How does a binder grip a surface that is partly greasy and partly charged, with opposite charges side by side? That is the problem posed by this site on an FtsK gamma domain-containing protein from Acinetobacter. Its hydrophobic side chains need a close-fitting cover, while its charged ones need partners to replace the water they lose. Our binder is a nanobody, numbered sequentially along its chain, as is the target. All structures and binding effects described here come from computation, not measurement.

The target sequence is: MQNNEDLLQQAILFVQEVEHISVSSLQRKFLIGYQQANKLLECLIEDKICAVDFTPHYGHLVYKQGVSDAKNT

The starting nanobody is: EVQLVESGGGLVQAGGFLRLSCELRGSTFSVDDLAWFRQAPGKEREFVAGMDGFIPTAEFVKGRFTISRDNAKSTVYLQMSSLKPEDTAIYFCARLRGIFASTSPSDFSYWGRGTQVTVSS

Backbone model:
């Protein structure tokens, strides 16, 4: 059985390859059910990896790493 | 901001009862991923009971503690009965980070401040 840390790392890496994600994107990539994929999406939102808002026809915008607003962040 | 707030702790004599509450604030997330841990002085945090899934209640509390929820209040409860002095600890609520069932503290986030339970003999 995979552990949560490994799956979350894989998910973070996967979403960096796309501009938007959705529950169905995660279902297809990780071969998991809707409820599991929805929870995975919630984890990514909580970690600020992607936007909480759903963009119609596109999904949740992925925030690209290494770019931050601010003088010293 | 997501926050878990524990309450309901206190001083109780052995054999007594307490009900702890954990309220999820700042989120529309389900409480199905919440779990209770406890930590006695000088000891590691240990899993007590989980709201969801196939995780059995910890052996040291078997038959004495029951977990439940009230979705309308975004709250999970830990009903404690037949309390023993060894149940004395700070009780924490936390939310599972991930999709696989776990009893490891490292898989949980948004730890509350905890609520003290003291059971006197």
């Amino acid at each position: 059985m995979q552990n949560n840390e490994d799956l979350l790392q894989q998910a973070i890496l996967f979403v960096q390859e796309v501009e938007h994600i959705s529950v169905s994107s995660l279902q297809r990539k990780f071969l998991i059910g809707y409820q599991q994929a929805n929870k995975l999406l919630e984890c990514l939102i909580e970690d600020k990896i992607c936007a909480v808002d759903f963009t119609p026809h596109y999904g949740h915008l992925v925030y690209k790493q290494g770019v931050s607003d601010a003088k010293n962040t | 901001e997501v926050q878990l707030v524990e309450s309901g702790g206190g001083l109780v004599q052995a054999g007594g009862f307490l009900r702890l509450s954990c309220e999820l604030r700042g989120s529309t997330f389900s409480v199905d991923d919440l779990a209770w841990f406890r930590q006695a002085p000088g000891k590691e945090r240990e899993f007590v009971a989980g709201m969801d899934g196939f995780i059995p209640t910890a052996e040291f509390v078997k038959g004495r503690f029951t977990i439940s929820r009230d979705n309308a209040k975004s709250t999970v409860y830990l009903q404690m009965s037949s309390l023993k002095p060894e149940d004395t600890a700070i009780y924490f609520c936390a939310r599972l980070r991930g999709i696989f069932a776990s009893t490891s503290p490292s898989d949980f986030s948004y730890w509350g401040r905890g609520t003290q339970v003291t059971v006197s003999s």

The mostly helical site has a hydrophobic patch around target L7, L8, I32 and L40, and an acidic strip of E42, E46 and D47 next to the basic K39. The binder's CDR3 loop lays I99 and F100 on the patch and the nearby N-terminal residues, and brings R95, R97 and Y110 to the strip. CDR1 contributes F29 and D33. Each mutant is made from the current lead, the best design so far, and compared with it. Replacements always refer to the binder.

What does R97H/F100Y do to the interaction with the target? It is predicted to loosen it. Binder R97 pairs with target D47 and lies against L8, while F100 covers Q2, N3, N4 and L7. Histidine is shorter and mostly uncharged, and tyrosine adds a hydroxyl. The mutant cannot be placed reliably, so its contacts are unknown and neither replacement can be blamed alone.

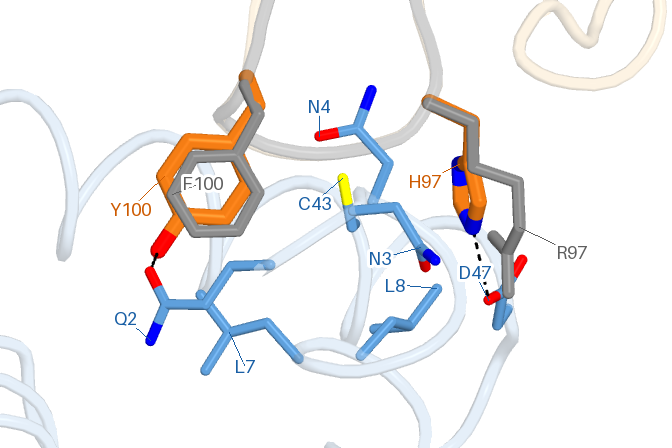
R97H and F100Y near target N4, L7, L8 and D47, with old side chains gray, new ones orange and target residues blue. The close-ups each come from a single predicted structure, whose polar contacts are dashed; only those that persist from model to model count as bonds in the text.

Is the binder improved by R95Q/R97A/F100N? It appears not; predicted binding worsens greatly, and no dependable pose emerges. The lead's R95 forms salt bridges with target E42 and E46. Removing both arginines from an acidic surface while trading a ring for a small amide probably gives up too much charge pairing and packing at once.

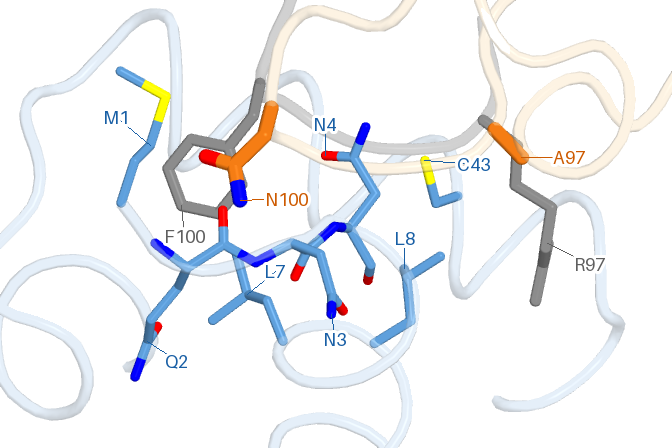
R97A and F100N, overlaid on the lead's pose, near target N4, L7, L8 and C43.

Does R97M/F100V/D107L help or hurt binding? It hurts badly in the prediction, leaving the binder's placement uncertain. Methionine cannot form a salt bridge with target D47, and valine offers the N-terminal residues much less surface than a ring. Binder D107 only grazes target N4 and E5, so its part is harder to judge.

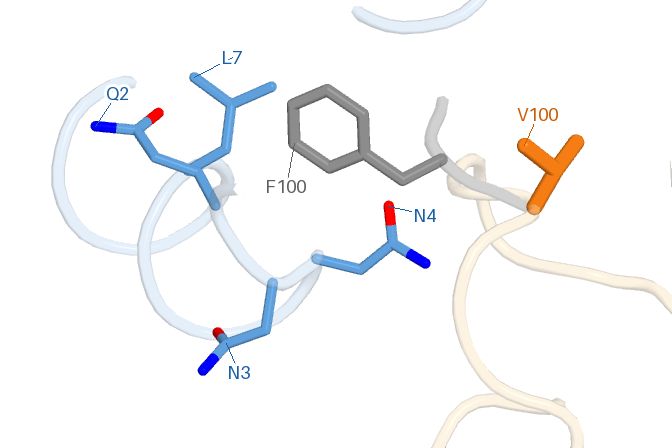
F100V, overlaid on the lead's pose, near target Q2, N3, N4 and L7.

What is the expected effect of F29S/F100L? It is expected to diminish binding. Binder F29 rests against target E42 and E46, so both replacements remove a ring from the interface. Lost packing is a plausible cause, though there is no trustworthy pose to confirm it.

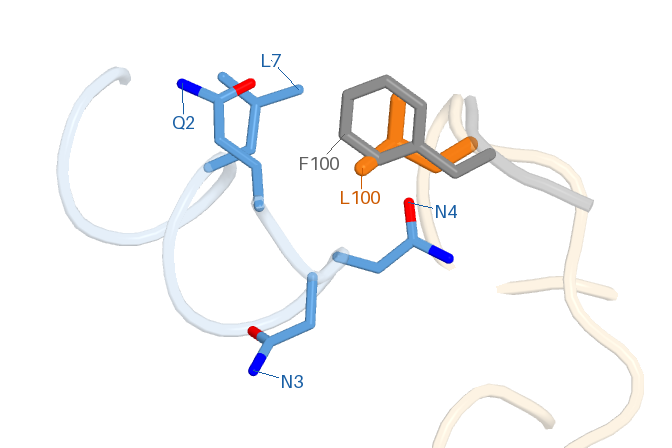
F100L beside target Q2, N3, N4 and L7.

Would D33R/F100Y bind any differently from the current lead? Yes, more strongly, according to the prediction. Binder D33 pairs with target K39 but sits uncomfortably near the like-charged E42. R33 still lies against K39 and now forms salt bridges with E42 and E46. Y100 keeps the ring's packing and the backbone hydrogen bond to target N4, and adds a hydrogen bond to Q2.

Elsewhere, binder R97 gains a salt bridge to target E5, R95 no longer crowds K39, and L96 loses its backbone hydrogen bond to K39. Better charge matching is an attractive explanation, although either replacement could contribute. Both pass into the new lead.

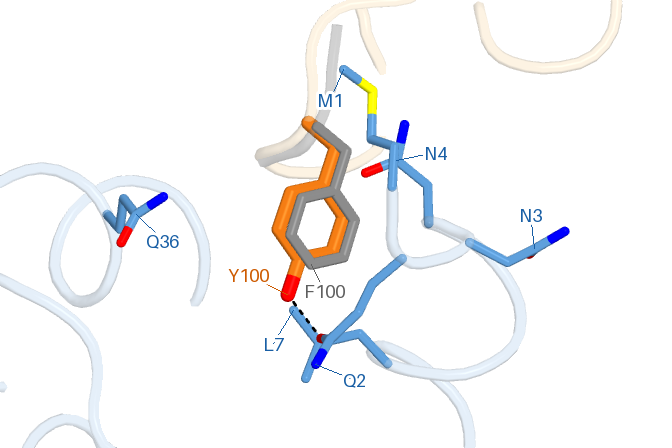
F100Y beside target Q2, N3, N4 and L7.

Does F29V/F54L/Y100E reduce affinity? Yes, predicted affinity falls sharply, and the pose becomes unreliable. Binder F29 now packs against target I45 as well as E42 and E46, while F54 in CDR2 has no lasting contact. Y100E is a natural suspect because it puts a negative charge where a ring covers target L7, but it is not tested alone.

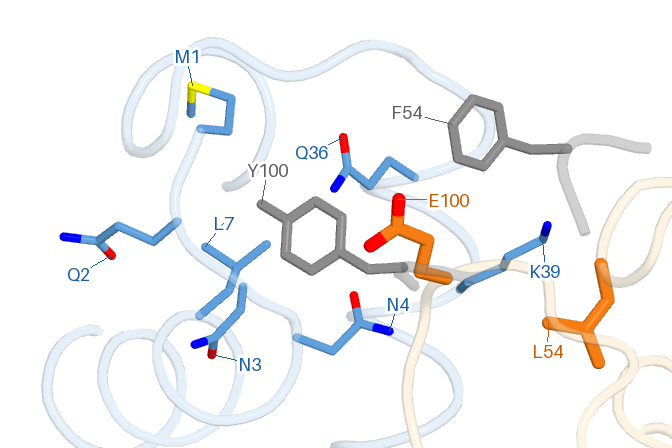
Y100E and F54L, shown with target Q2, N4, L7, Q36 and K39.

What does R33D/G53L/Y100F do to the interaction? It loosens it in the model. Binder D33 recovers its salt bridge with target K39, but gives up the arginine's bridges to E42 and E46 and again faces a like charge. F100 packs as before without the hydrogen bond to Q2. Position 53 makes no stable contact as either glycine or leucine. The result supports the R33 and Y100 pair without separating them.

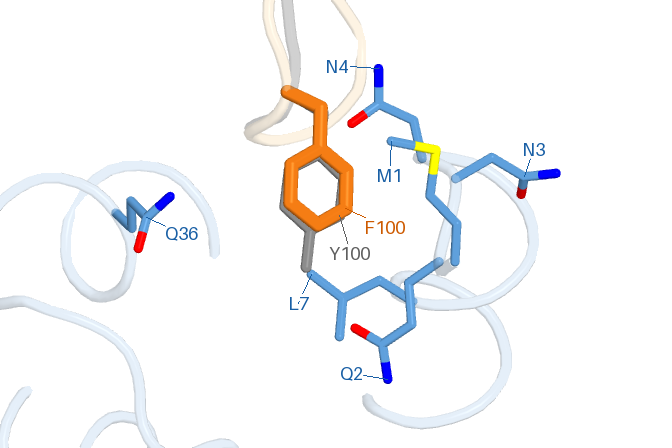
Y100F beside target Q2, N3, N4 and L7.

Is the binder improved by F29T/G98W? It appears not; modelled binding is far weaker, with no convincing pose. Threonine shrinks the side chain facing target E42, I45 and E46. Binder G98 skims target N4, L8 and C43, and such light contact need not mean spare room: tryptophan may simply not fit.

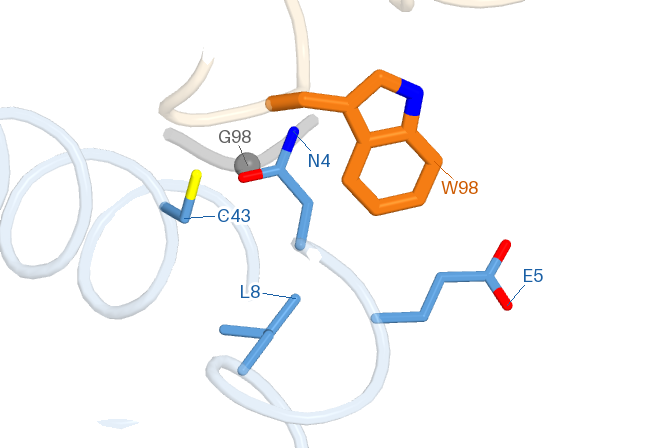
G98W near target N4, E5, L8 and C43.

Does F29M/G98P help or hurt? It is predicted to hurt severely, and the complex is poorly defined. Methionine keeps position 29 hydrophobic, but proline restricts the backbone just before binder I99 and Y100, whose backbones both hydrogen-bond to target N4. The loop may need glycine's small size or flexibility here.

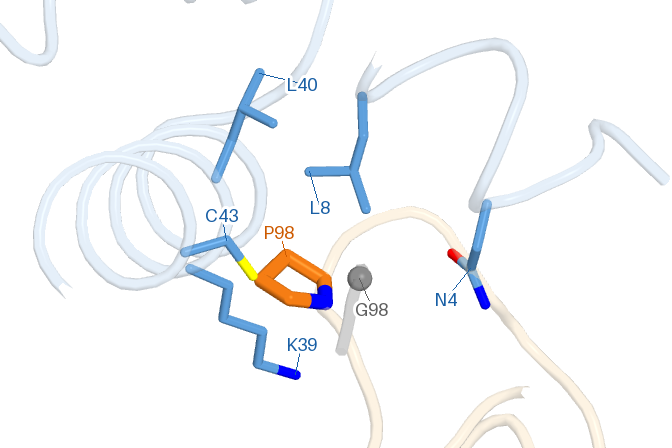
G98P, overlaid on the lead's pose, near target N4, L8, L40 and C43.

What should we expect of I99F/Y100L? Binding is expected to diminish greatly. The lead's I99 nestles among target L7, Q36, K39 and L40, with Y100 alongside. Both positions stay hydrophobic, yet the mutant finds no secure placement, which suggests that shape matters as well as greasiness.

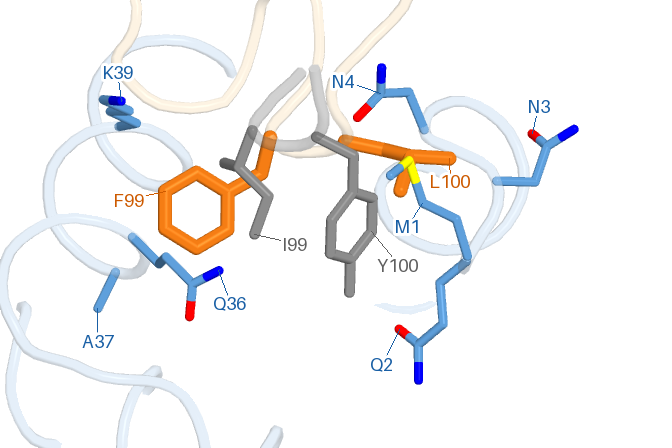
I99F and Y100L, overlaid on the lead's pose, near target Q2, N4, Q36 and K39.

Would F29S/L96D/G98I bind any differently? Yes, far more weakly by prediction, and without a settled pose. Serine removes the ring lying on target E42, I45 and E46. Binder L96 only brushes target N4, but aspartate there brings negative charge toward an acidic site, and isoleucine again adds bulk at position 98. Any of these could contribute.

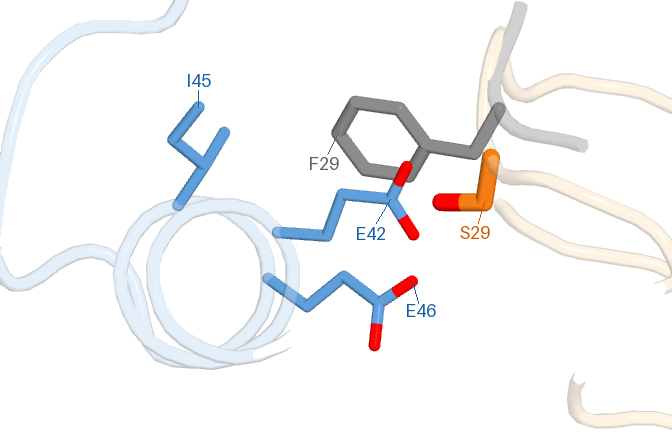
F29S, overlaid on the lead's pose, beside target E42, I45 and E46.

Does D32W/R95H/R97H reduce affinity? Yes, computed affinity drops steeply, and the new contacts cannot be read. In the lead, binder R95 pairs with target E46, and R97 with E5 and D47. Two mostly neutral histidines are unlikely to reproduce that attraction. Tryptophan also adds considerable bulk where binder D32 just reaches target K39.

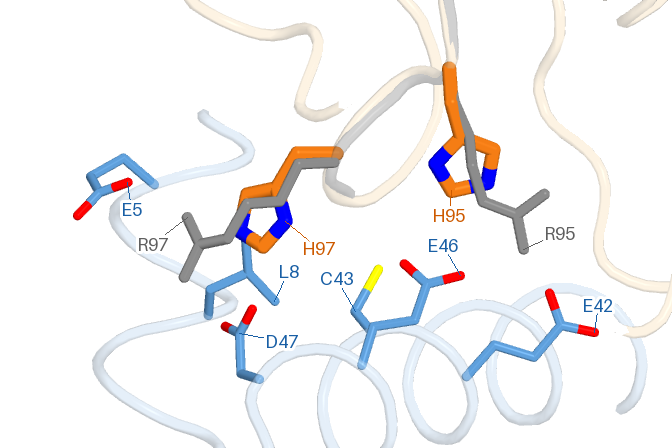
R95H and R97H, overlaid on the lead's pose, near target E5, E42, E46 and D47.

What does S30K/D32S/D107P do to the interaction? It is predicted to loosen it drastically, leaving no credible pose. Binder S30, D32 and D107 make only glancing contact, with target E42, K39 and N4 respectively, so the contacts do not explain the loss. A change in loop shape is possible. Making the binder more positive is evidently not enough.

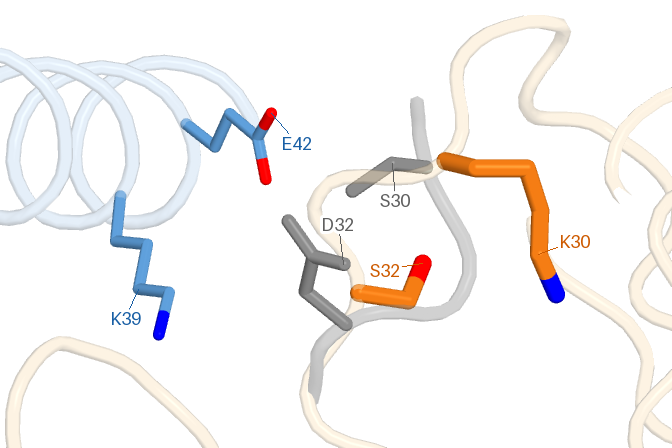
S30K and D32S, overlaid on the lead's pose, near target K39 and E42.

Is the binder improved by F29W/I99V/D107L? It appears not; predicted binding is much worse, and the pose is in doubt. Valine is a carbon short of isoleucine and may leave a gap against target L7 and L40. However, the larger ring at position 29 and the loss of aspartate at 107 could also be responsible.

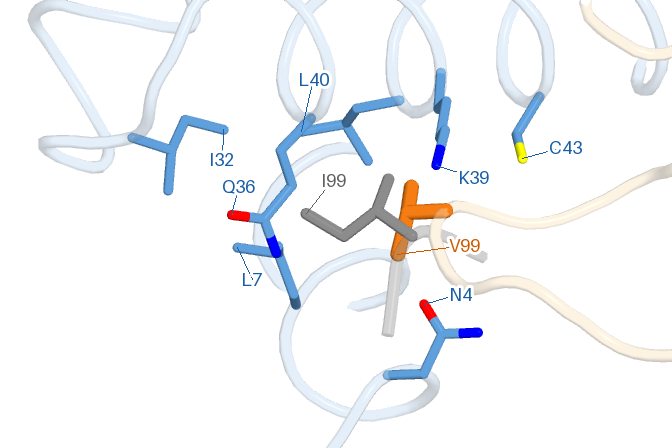
I99V among target L7, I32, Q36, K39 and L40.

Does L96S/Y100W help or hurt? It hurts considerably in the model, which cannot place the mutant with confidence. Tryptophan is aromatic but may be too broad for the spot Y100 occupies against target Q2, N3, N4 and L7. Binder L96, despite its scant target contact, might support the loop in a way serine cannot.

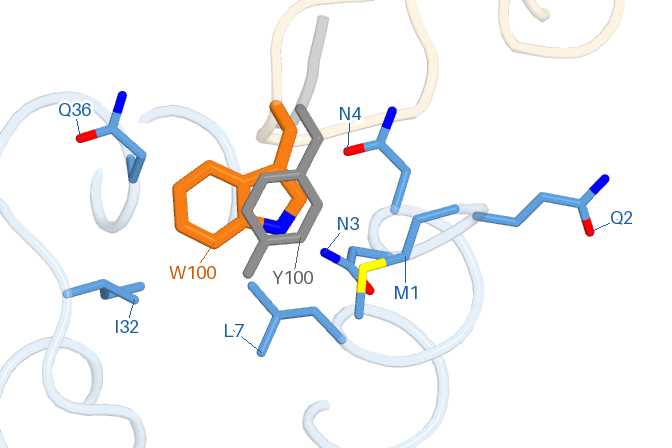
Y100W beside target Q2, N3, N4 and L7.

What is the expected effect of F29V/L34M/T57S? It is expected to enhance binding. Binder V29 packs only on target E42, giving up the ring's contacts with I45 and E46, and R97 loses its bridge to E5. Positions 34 and 57 have no consistent target contact before or after. The contacts do not explain the gain, which may come from how the loops settle.

All three replacements enter the lead. Position 29 clearly does not require a ring, which also points to F54L or Y100E as the trouble in F29V/F54L/Y100E.

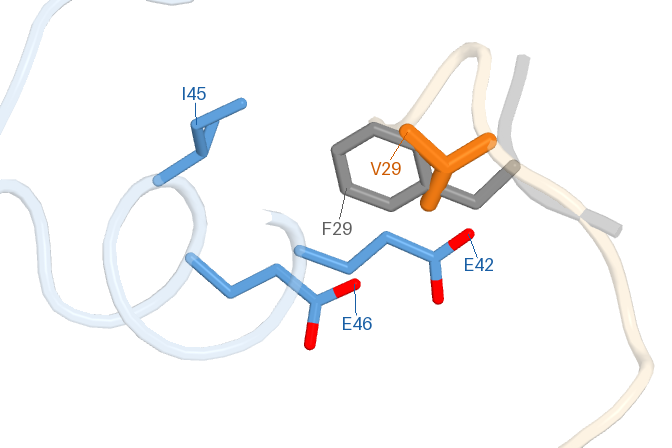
F29V beside target E42, I45 and E46.

Would V29D/I99L/Y100Q bind any differently from this lead? Yes, the prediction is far weaker binding, with no reliable pose. Aspartate places a negative charge beside target E42. Leucine reshapes the side chain fitted among L7, I32 and L40, and glutamine removes the neighbouring ring, so repulsion and poorer packing may both be at work.

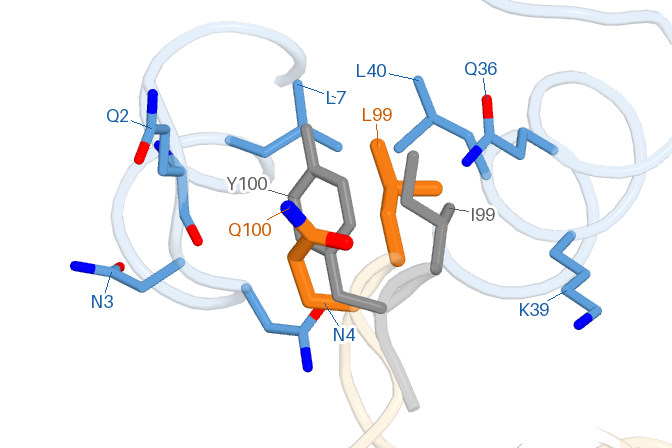
I99L and Y100Q, overlaid on the lead's pose, near target N4, L7, Q36 and L40.

Does S30N/I99S/Y110N reduce affinity? Yes, predicted affinity decreases greatly, and the placement is uncertain. Serine is too small and polar to cover the hydrophobic patch as I99 does. Binder Y110 packs on target E46 and hydrogen-bonds to its backbone, a reach asparagine probably lacks. Binder S30, at the fringe near target E42, is a less obvious suspect.

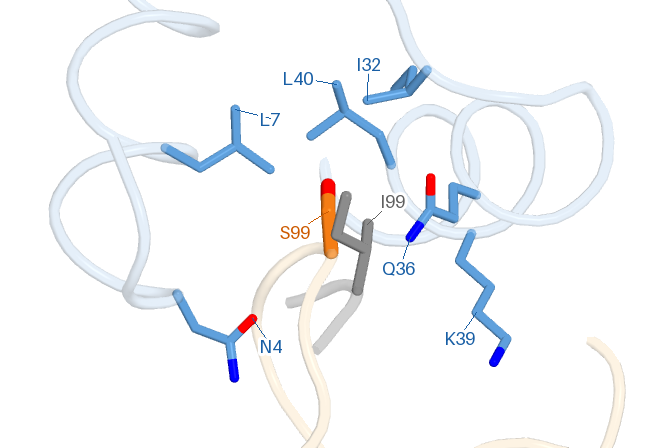
I99S, overlaid on the lead's pose, among target L7, I32, Q36, K39 and L40.

What does F54S/R97H/F108Y do to the interaction? It is predicted to tighten it. Binder H97 exchanges the arginine's salt bridge with target D47 for a hydrogen bond, keeps the contact with L8, and adds packing against C43 and D47. Positions 54 and 108 make no persistent target contact in either form.

A compact polar ring may suit this border between greasy and acidic surface, though the other replacements could help indirectly. Since R97H also appears in two mutants with weaker predicted binding, its value seems to depend on its company. All three replacements are kept.

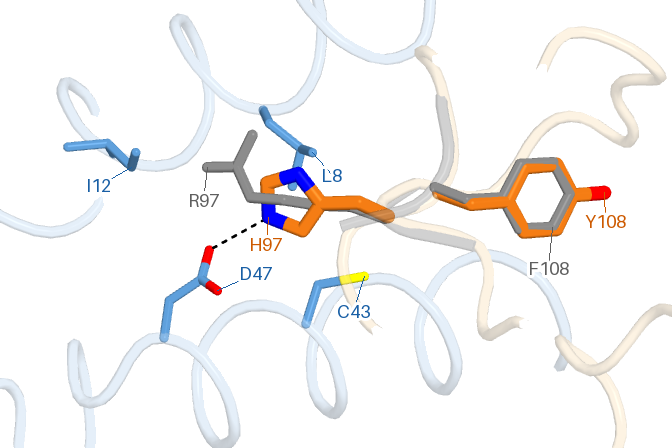
R97H and F108Y, shown with target L8, I12, C43 and D47.

This mutant is the best design overall, with a confidently modelled interface and predicted binding far better than the start. It carries F29V/D33R/L34M/F54S/T57S/R97H/F100Y/F108Y.

Its sequence is: EVQLVESGGGLVQAGGFLRLSCELRGSTVSVDRMAWFRQAPGKEREFVAGMDGSIPSAEFVKGRFTISRDNAKSTVYLQMSSLKPEDTAIYFCARLHGIYASTSPSDYSYWGRGTQVTVSS

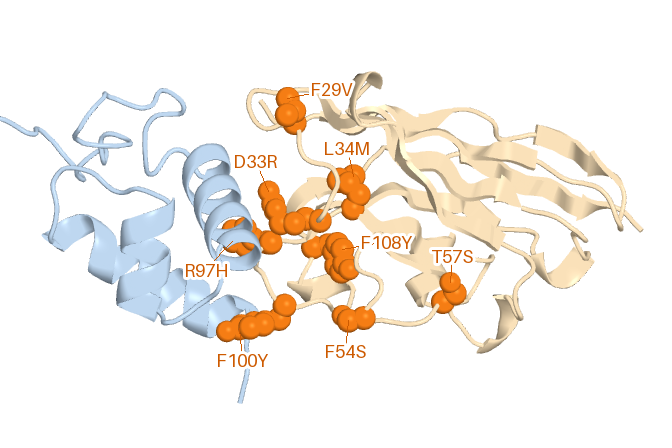
The whole final complex, with the target pale blue, the binder pale orange and side chains that differ from the start as orange spheres.

So what does this target want from a binder? On the hydrophobic side, the predictions favor isoleucine at binder position 99, against target L7, I32, Q36, K39 and L40. Beside it they favor tyrosine or phenylalanine at 100, covering Q2, N3, N4 and L7. Both backbones hydrogen-bond to N4, and glycine is the preferred residue just before them. Tyrosine's hydrogen bond to Q2 is absent from the final model, so the ring's packing looks like the more dependable feature.

On the charged side, they favor arginines at binder positions 33 and 95 facing target E42 and E46, with Y110 against E46. Position 97 takes arginine or, in the final setting, histidine to span L8 and D47. The final model also pairs binder D52 with target K39 and binder E1 with target K48. Binder T28, rather than V29, now packs on E42, I45 and E46, with V2 and S27 adding contacts at the rim.

The predictions disfavor acidic residues facing the acidic strip, replacing G98 or I99, removing R95, and putting nonaromatic residues or tryptophan at 100. Because every mutant combines replacements, these are inferences about individual positions. The most consistent one is to preserve the close fit of binder residues 98 to 100 and match the charges around it.